# Substitutions in a nanobody against a Granulicella DUF1425 domain-containing protein

The target is a DUF1425 domain-containing protein from Granulicella.

Target sequence: MNRMRLLAGAGVVMVLAGVSGCRSPYVQADVKNASGATVNLVEVDYPSASFGVQSLAPGAEFHYRFKILGEGETQILWTDAAEKQHTVKGPSLHEGLQGPLMVTITGATATWETQLH

Starting nanobody, numbered sequentially along the chain: QVQLQESGGGLVQAGGSLRLSCAASGSTFSINVMGWYRQAPGKEREFVAGITSGGVTFYADSVKGRFTISRDNDTVYLQMNSLKPEDTAVYYCAAGSGSGSDYPDDYSYWGQGTQVTVSS

Predicted complex (target, then binder):
């Protein structure tokens, strides 16, 4: 039956819905250094764990993905070129959130942007 | 294929230190992330620390500030300071092609493990 061949067309629709379901189950984190100088000991803390790099050149960024276990606040720490440590609190997270999270070091502070769901 | 060989485990008193090593051999060109998991008797295997070829490090909260991961090519190290009896476990080296995470799906290769025992 030609209309039963719509099962293949319905399968195509199911593939498109599957594309939505193919998203990573993680928070996709990006950390950028927009301060104009190298920053050191960059660390992002999130519920259950932390990640970071020893050094991040001006204009550079790094990526990390994580799964949230539990709930709590985030923060970013770094040491600037004058060897002063900075801490900037980020959003509160809860278990099950996923999607993009970006933190940008802008100088003496940092900005957080998220589209978590 | 990739083979992972751990070393450096042993018995140590609480407050002491150990350094674990894990050397990868074989077809290592696809390895990006290397890390450590641990498993205590009767417990699930848990993430400890990881590092990417790009130098991104990540740590479980339970070890942050006490453990330091580092990497030299295809060898990863775990410096474990201020050890507690709760750190007693078999420590497994893991490696994969992922971009790094504390989630085990990023790790395709696993070592046989090395015992760490912390006495009180």
């Amino acid at each position: 039956m030609n209309r039963m061949r719509l099962l293949a067309g319905a399968g195509v629709v199911m593939v498109l819905a599957g594309v939505s379901g193919c998203r990573s189950p993680y928070v996709q984190a990006d950390v950028k250094n927009a301060s104009g100088a190298t920053v050191n000991l960059v660390e992002v803390d999130y519920p259950s764990a932390s990640f970071g790099v020893q050094s991040l050149a001006p204009g550079a960024e790094f990526h990390y993905r994580f799964k949230i276990l539990g709930e709590g606040e985030t923060q970013i720490l770094w040491t600037d070129a004058a060897e002063k440590q900075h801490t900037v609190k980020g959003p509160s997270l809860h278990e099950g959130l996923q999607g993009p999270l970006m933190v940008t070091i802008t100088g003496a502070t940092a900005t957080w942007e998220t589209q978590l769901h | 294929q990739v083979q992972l060989q751990e070393s450096g485990g042993g018995l140590v008193q609480a407050g002491g230190s150990l350094r674990l090593s894990c050397a990868a051999s074989g077809s290592t060109f696809s390895i990006n992330v290397m890390g450590w998991y641990r498993q205590a008797p009767g417990k699930e295997r848990e993430f400890v620390a990881g590092i990417t070829s790009g130098g991104v490090t990540f740590y479980a909260d339970s070890v942050k500030g006490r453990f330091t991961i580092s990497r030299d090519n295809d060898t990863v190290y775990l410096q474990m300071n201020s050890l507690k009896p709760e750190d007693t476990a078999v420590y497994y080296c893991a490696a994969g092609s992922g971009s790094g995470s504390d989630y085990p799906d990023d790790y395709s290769y696993w070592g046989q493990g090395t015992q760490v025992t912390v006495s009180s």

All structures and binding changes described here are computed predictions, not measurements.

## Step 1: aspartate 105 to phenylalanine

Changing aspartate 105 to phenylalanine in the nanobody's CDR3 is predicted to weaken binding greatly. Asp105 only grazes the target's Tyr26, and the variant has no reliable docked structure. A bulky ring may disturb the loop, but the contacts cannot establish this. The starting design remains the parent sequence.

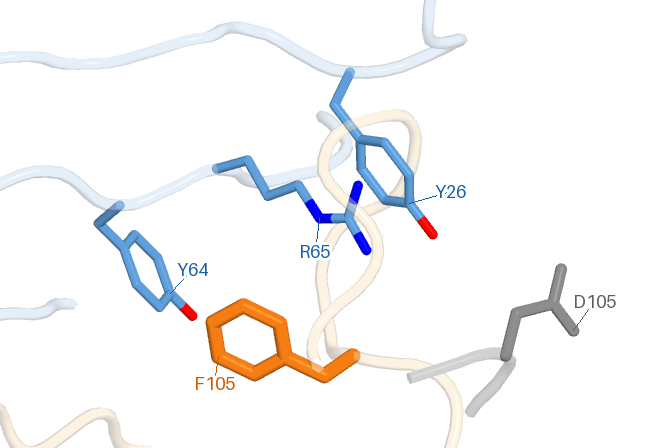
Aspartate 105 to phenylalanine, overlaid on the earlier pose near Tyr26, Tyr64 and Arg65, with the old side chain gray, the new one orange and target residues blue. Each close-up shows one of several predicted models, with close polar atoms joined by dashes; the discussion ignores those that don't recur across predictions.

## Step 2: phenylalanine 58 to arginine, serine 101 to phenylalanine

Together, these substitutions are predicted to weaken binding. In the parent sequence, Phe58 of CDR2 rests against the target's Phe51 and Tyr64, and Ser101 of CDR3 against its Arg65. The variant cannot be placed with confidence. A charge beside aromatic rings or added bulk in CDR3 could be responsible, and neither substitution is kept.

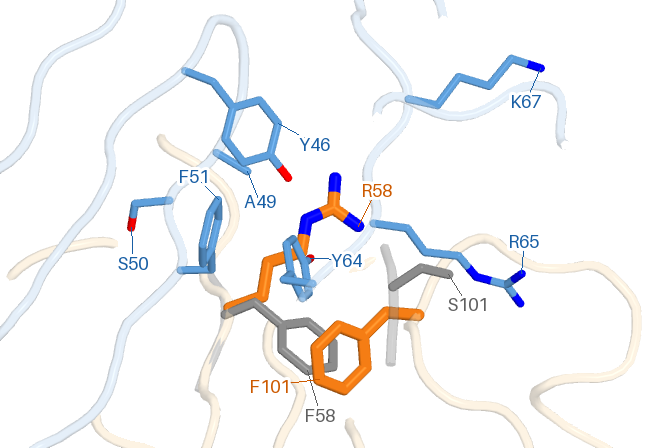
Arg58 and Phe101 overlaid on the earlier pose, near target Phe51, Tyr64 and Arg65.

## Step 3: valine 56 to histidine, phenylalanine 58 to methionine

A large loss of binding is predicted for this CDR2 pair. Val56 normally packs against the target's Val53 and Phe62, a hydrophobic patch that may suit a polar histidine poorly. With no dependable pose and position 58 changing too, the cause stays unresolved. Both are discarded.

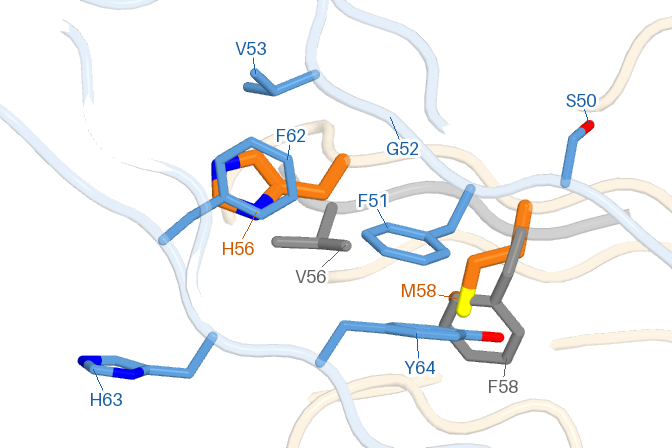
His56 and Met58 with target Phe51, Val53, Phe62 and Tyr64.

## Step 4: threonine 52 to aspartate, aspartate 106 to glutamate

This pair is predicted to strengthen binding and enters the parent sequence. Position 52 in CDR2 makes no lasting target contact in either form, while Glu106 in CDR3 preserves the salt bridge to the target's Arg65. The nanobody's Gly100 gains a backbone-to-backbone hydrogen bond with Arg65, and its Ser101 trades packing on that residue for a bond to its backbone. The longer acid may let CDR3 settle closer, although neither substitution can be credited alone.

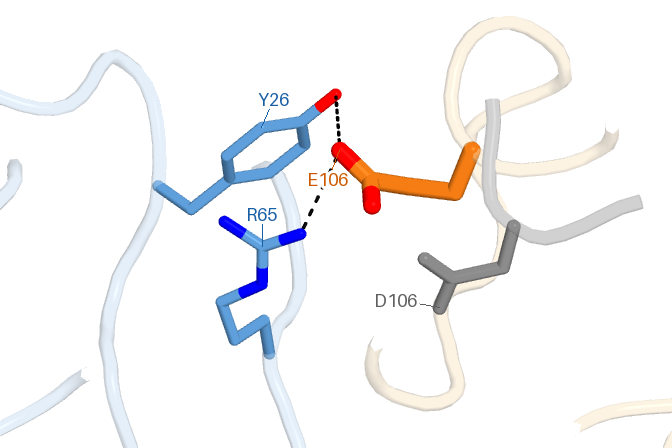
Aspartate 106 to glutamate, with target Tyr26 and Arg65.

## Step 5: aspartate 52 to glycine

Glycine here is predicted to weaken binding sharply, so Asp52 stays. The aspartate has no steady hold on the target, yet the variant lacks a trustworthy pose. Contacts do not explain this; glycine's flexibility may loosen CDR2.

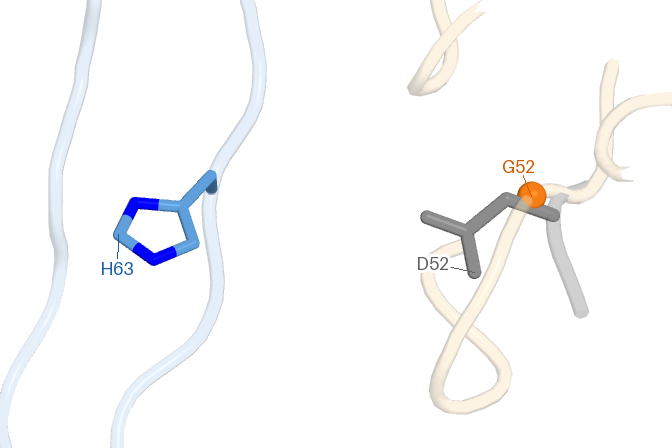
Aspartate 52 to glycine, near target His63.

## Step 6: phenylalanine 58 to alanine

Alanine at this CDR2 position is predicted to strengthen binding greatly and is carried forward. Its methyl group still packs against the target's Phe51 and Tyr64, and the gain comes despite the nanobody's Ser101 losing its bond to the target's Arg65 backbone. The two target rings probably leave little room, so a small side chain lets the chains fit more comfortably.

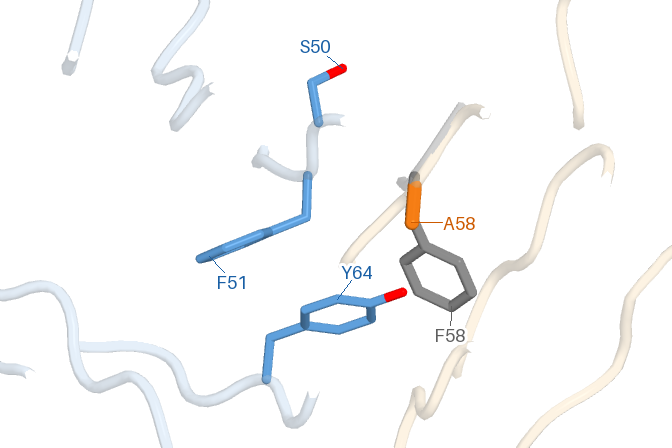
Phenylalanine 58 to alanine, with target Ser50, Phe51 and Tyr64.

## Step 7: serine 97 to aspartate

Predicted binding is essentially unchanged by this CDR3 substitution. Neither side chain engages the target steadily, so the added charge apparently finds no partner. Ser97 is retained.

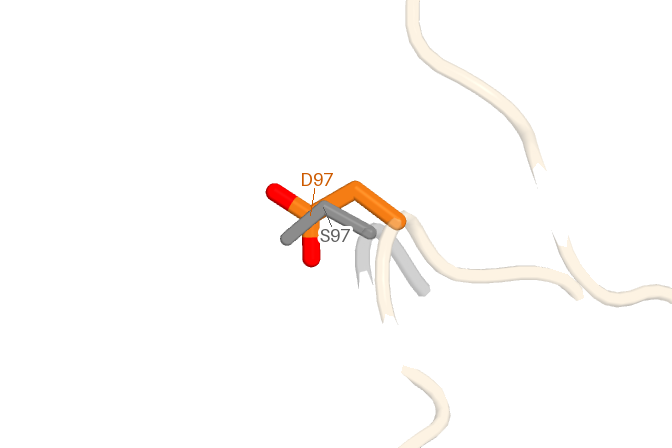
Serine 97 to aspartate, with no target residue close enough to draw.

## Step 8: serine 101 to asparagine

Asparagine at 101 is predicted to weaken binding and is dropped. Ser101 only brushes the target's Tyr64 and Arg65, whereas Asn101 packs on Tyr64 and forms a backbone hydrogen bond with it. The neighboring Asp102 also gains a bond to Tyr64 but stops packing on the target's Phe66. The new contacts may come at the cost of displacing the loop.

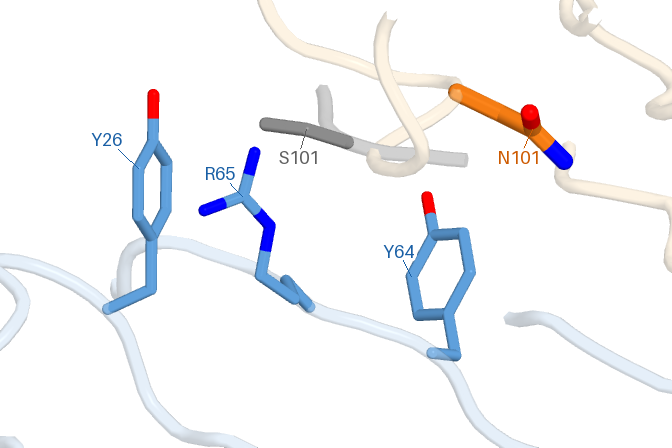
Serine 101 to asparagine, with target Tyr26, Tyr64 and Arg65.

## Step 9: serine 99 to lysine

Lysine at this CDR3 position leaves predicted binding about level. Ser99 hydrogen-bonds to the target's Arg65, which Lys99 hardly reaches, suggesting that the bond contributes little. The parent sequence stands.

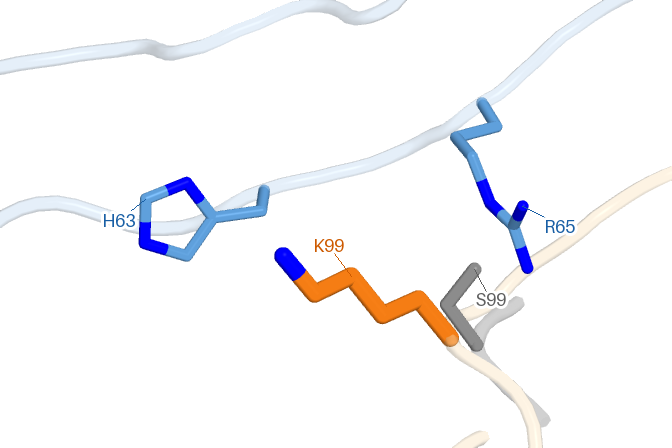
Serine 99 to lysine, with target His63 and Arg65.

## Step 10: glutamate 106 to glutamine

Removing this charge has little predicted effect on binding. Gln106 gives up the salt bridge to the target's Arg65 and instead packs on and hydrogen-bonds to its Tyr26, while the nanobody's Ser99 gains packing on Arg65. These contacts may offset the lost ion pair. Glu106 is kept.

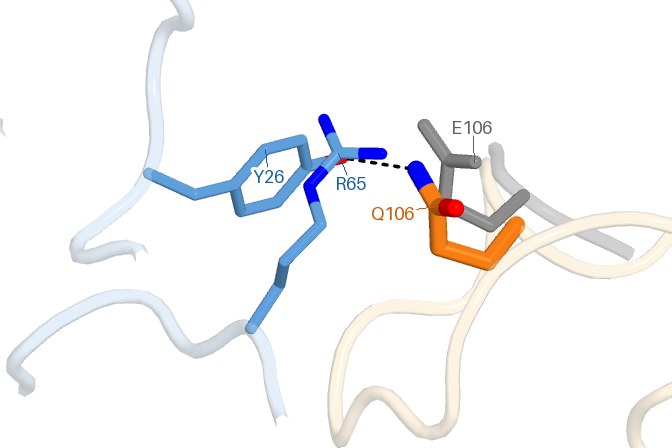
Glutamate 106 to glutamine, with target Tyr26 and Arg65.

## Step 11: serine 99 to threonine

No appreciable change in binding is predicted with threonine. Ser99's hydrogen bond to the target's Arg65 gives way to one involving backbone, and the nanobody's Tyr103 gains a bond to the target's Lys67. The exchange appears even, and serine remains.

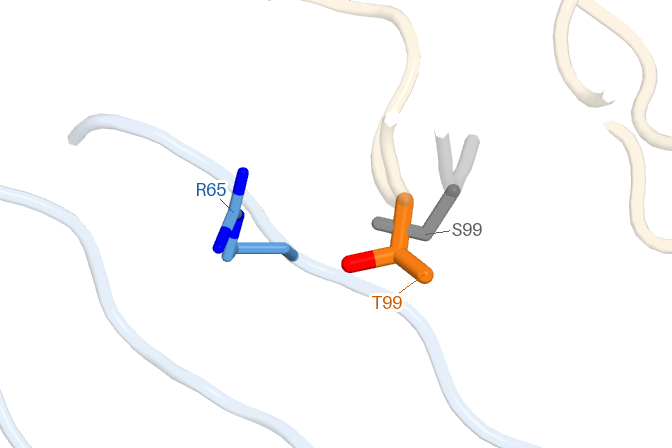
Serine 99 to threonine, with target Arg65.

## Step 12: aspartate 102 to isoleucine

This CDR3 substitution is predicted to weaken binding and is not adopted. Asp102 hydrogen-bonds to the target's Tyr46 and Lys67 backbone and packs on its Phe66. Ile102 merely packs on the target's Tyr64, although the nanobody's Tyr103 picks up a bond to the Lys67 backbone. The site seems to need a hydrogen-bond acceptor, which a hydrocarbon side chain cannot supply.

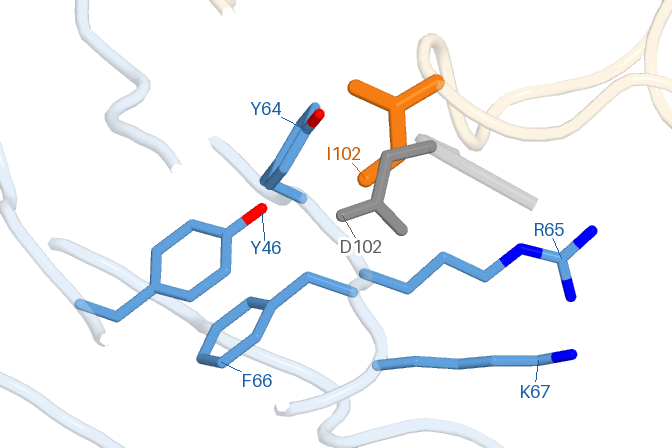
Aspartate 102 to isoleucine, with target Tyr46, Tyr64, Phe66 and Lys67.

## Step 13: tyrosine 59 to tryptophan

Tryptophan at this CDR2 position is predicted to strengthen binding and joins the parent sequence. It keeps Tyr59's backbone-to-backbone hydrogen bond with the target's Ser50 and adds packing against its Glu43, Ser50 and Phe51. The broader indole ring probably covers more of the strand surface without disturbing the backbone pairing.

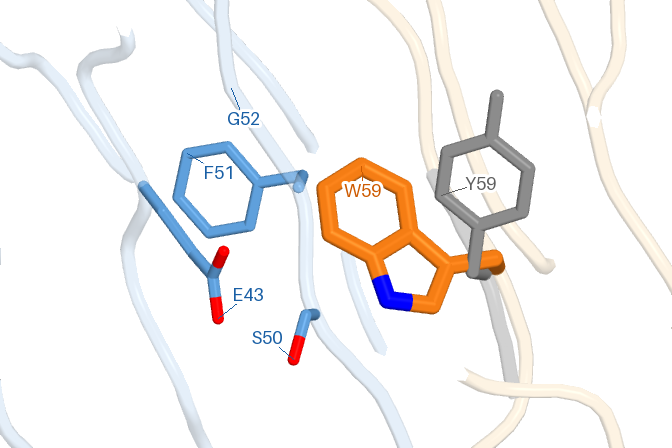
Tyrosine 59 to tryptophan, with target Glu43, Ser50 and Phe51.

## Step 14: aspartate 105 to asparagine

Predicted binding holds steady with asparagine, and Asp105 is retained. Neither residue makes a persistent target contact. Set beside step 1, this suggests that small size or polarity matters more here than charge.

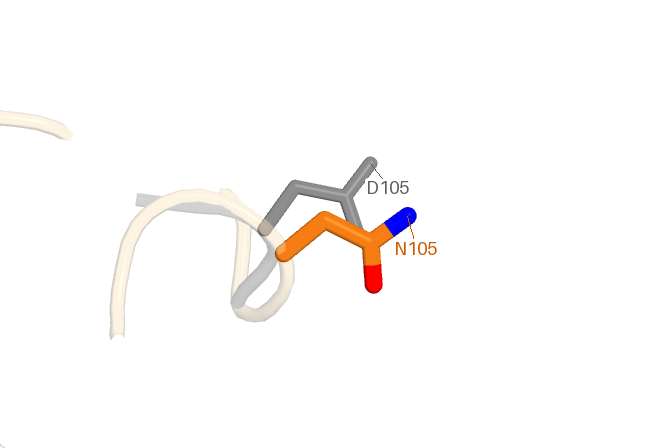
Aspartate 105 to asparagine, with the old nanobody overlaid on the new pose and no target residue close enough to draw.

## Step 15: glycine 55 to phenylalanine

Adding a ring at this CDR2 position makes little difference to predicted binding. Both residues only skim the target's Gly52 and Val53, so the ring probably points away from the interface. Glycine stays.

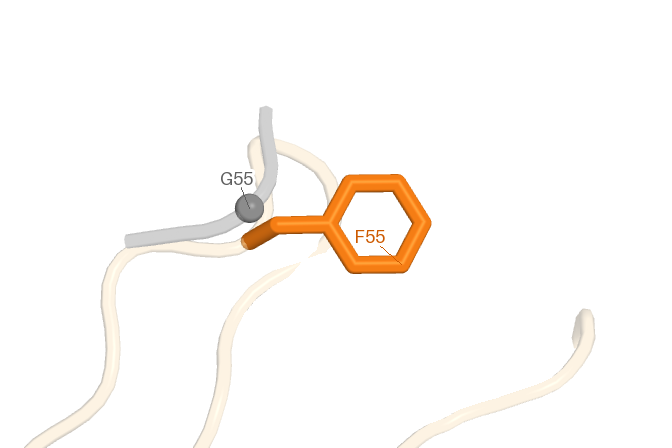
Glycine 55 to phenylalanine, with no target residue close enough to draw.

## Step 16: glycine 55 to leucine, tyrosine 103 to threonine

The pair is predicted to be neutral for binding and is not kept. Leu55 remains as peripheral as glycine. In CDR3, Thr103 retains tyrosine's packing on the target's Tyr26 and Lys67 but not on its Ser24. The nanobody's Gly100 and Asp102 lose their bonds to the target backbone at Arg65 and Lys67, respectively, so these appear dispensable here.

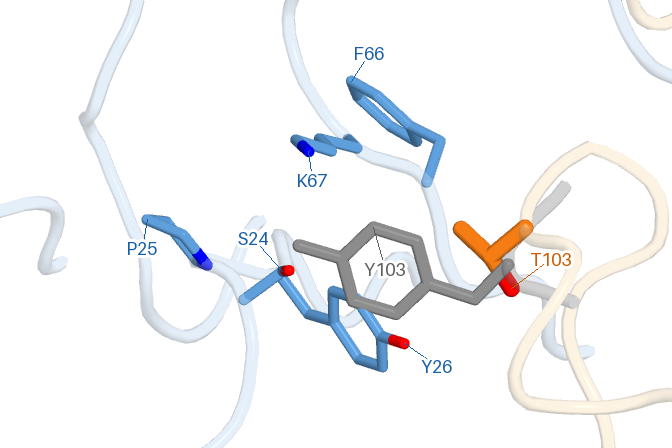
Tyrosine 103 to threonine, with target Ser24, Tyr26 and Lys67.

## Step 17: aspartate 102 to glutamate, tyrosine 103 to leucine

These substitutions leave predicted binding much as it is, and the parent sequence stands. Glu102 keeps the hydrogen bond to the target's Tyr46 and a backbone bond with its Tyr64, and now packs on Tyr46, but loses Phe66 and Lys67. Leu103 holds on to the target's Tyr26 while exchanging Ser24 and Lys67 for Arg65, and the nanobody's Gly100 loses its backbone bond. Preserving the carboxylate may explain the contrast with isoleucine at 102.

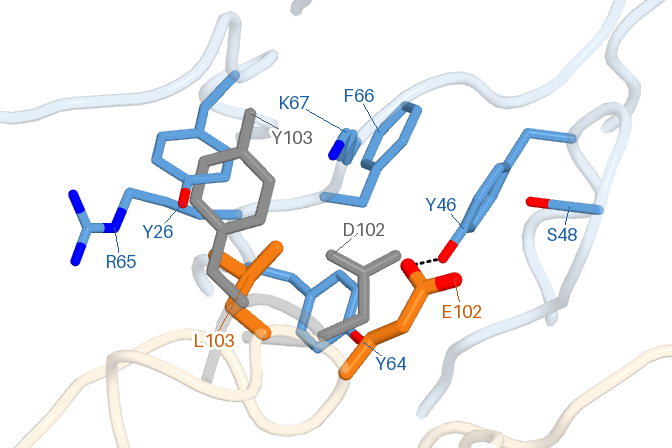
Glu102 and Leu103 with target Tyr26, Tyr46, Tyr64 and Arg65.

## Step 18: alanine 58 to leucine

Leucine at 58 is predicted to weaken binding severely, so alanine stays. Leu58 touches the target's Tyr46 as well as Phe51 and Tyr64, and the nanobody's Tyr103 reaches the target's Leu69. However, three hydrogen bonds involving backbone disappear: from the nanobody's Asp61, Gly100 and Asp102 to the target's Ser48, Arg65 and Tyr64, respectively. As with phenylalanine, the bulk probably wedges the surfaces apart.

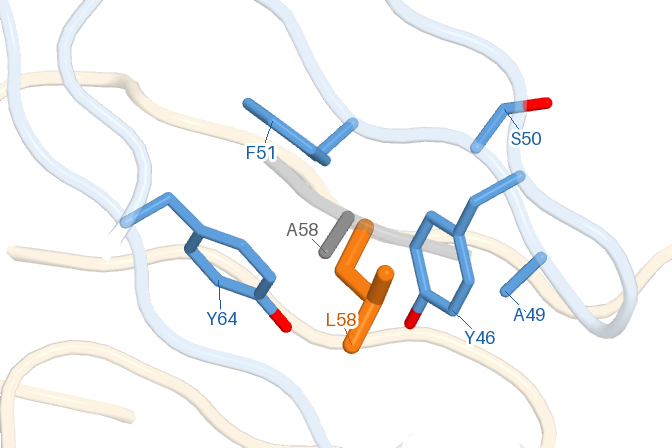
Alanine 58 to leucine, with target Tyr46, Phe51 and Tyr64.

## Step 19: serine 99 to glycine

Binding is predicted to stay about the same with glycine, and serine is retained. The hydrogen bond to the target's Arg65 fades to a marginal contact, again suggesting that this side chain matters little.

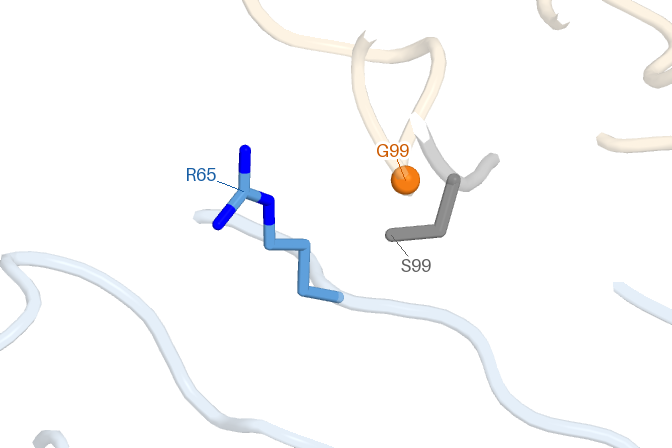
Serine 99 to glycine, with target Arg65.

## The final design and what the target favors

The best design is the parent sequence from step 13, carrying Asp52, Ala58, Trp59 and Glu106. It has a confidently modelled interface and is predicted to bind far more strongly than the starting nanobody.

Final sequence: QVQLQESGGGLVQAGGSLRLSCAASGSTFSINVMGWYRQAPGKEREFVAGIDSGGVTAWADSVKGRFTISRDNDTVYLQMNSLKPEDTAVYYCAAGSGSGSDYPDEYSYWGQGTQVTVSS

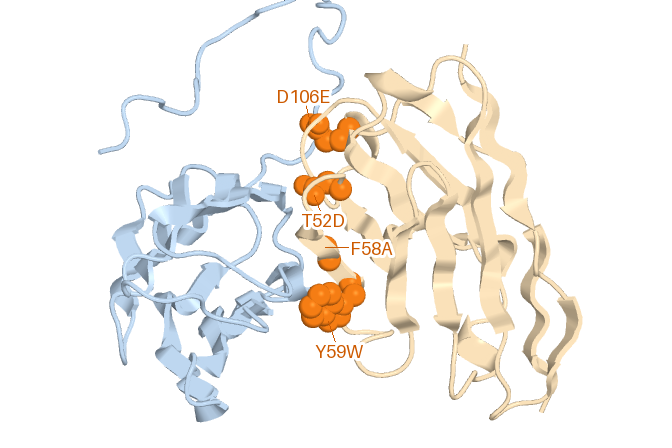
The final complex, with the target pale blue, the nanobody pale orange and side chains that differ from the start as orange spheres.

The predictions favor a close fit along the target's strand edge, where the nanobody's Thr57, Trp59 and Asp61 pair backbones with Gly52, Ser50 and Ser48. Position 58 does best with a small side chain against the target's Phe51 and Tyr64, and position 59 with a broad aromatic one. On either side, the nanobody's Val56 meets the target's hydrophobic Val53 and Phe62, and its framework Lys64 forms salt bridges with the target's Glu43 and Asp45.

In CDR3, they favor a carboxylate at 102 facing the target's Tyr46, serine at 101, and glutamate or glutamine at 106 near the target's Arg65 and Tyr26. Nanobody positions 55, 97, 99 and 103 tolerate the substitutions tried, without predicted gain. The features to avoid are bulk at 58, glycine at 52, asparagine at 101, a hydrophobic residue at 102 and a large ring at 105.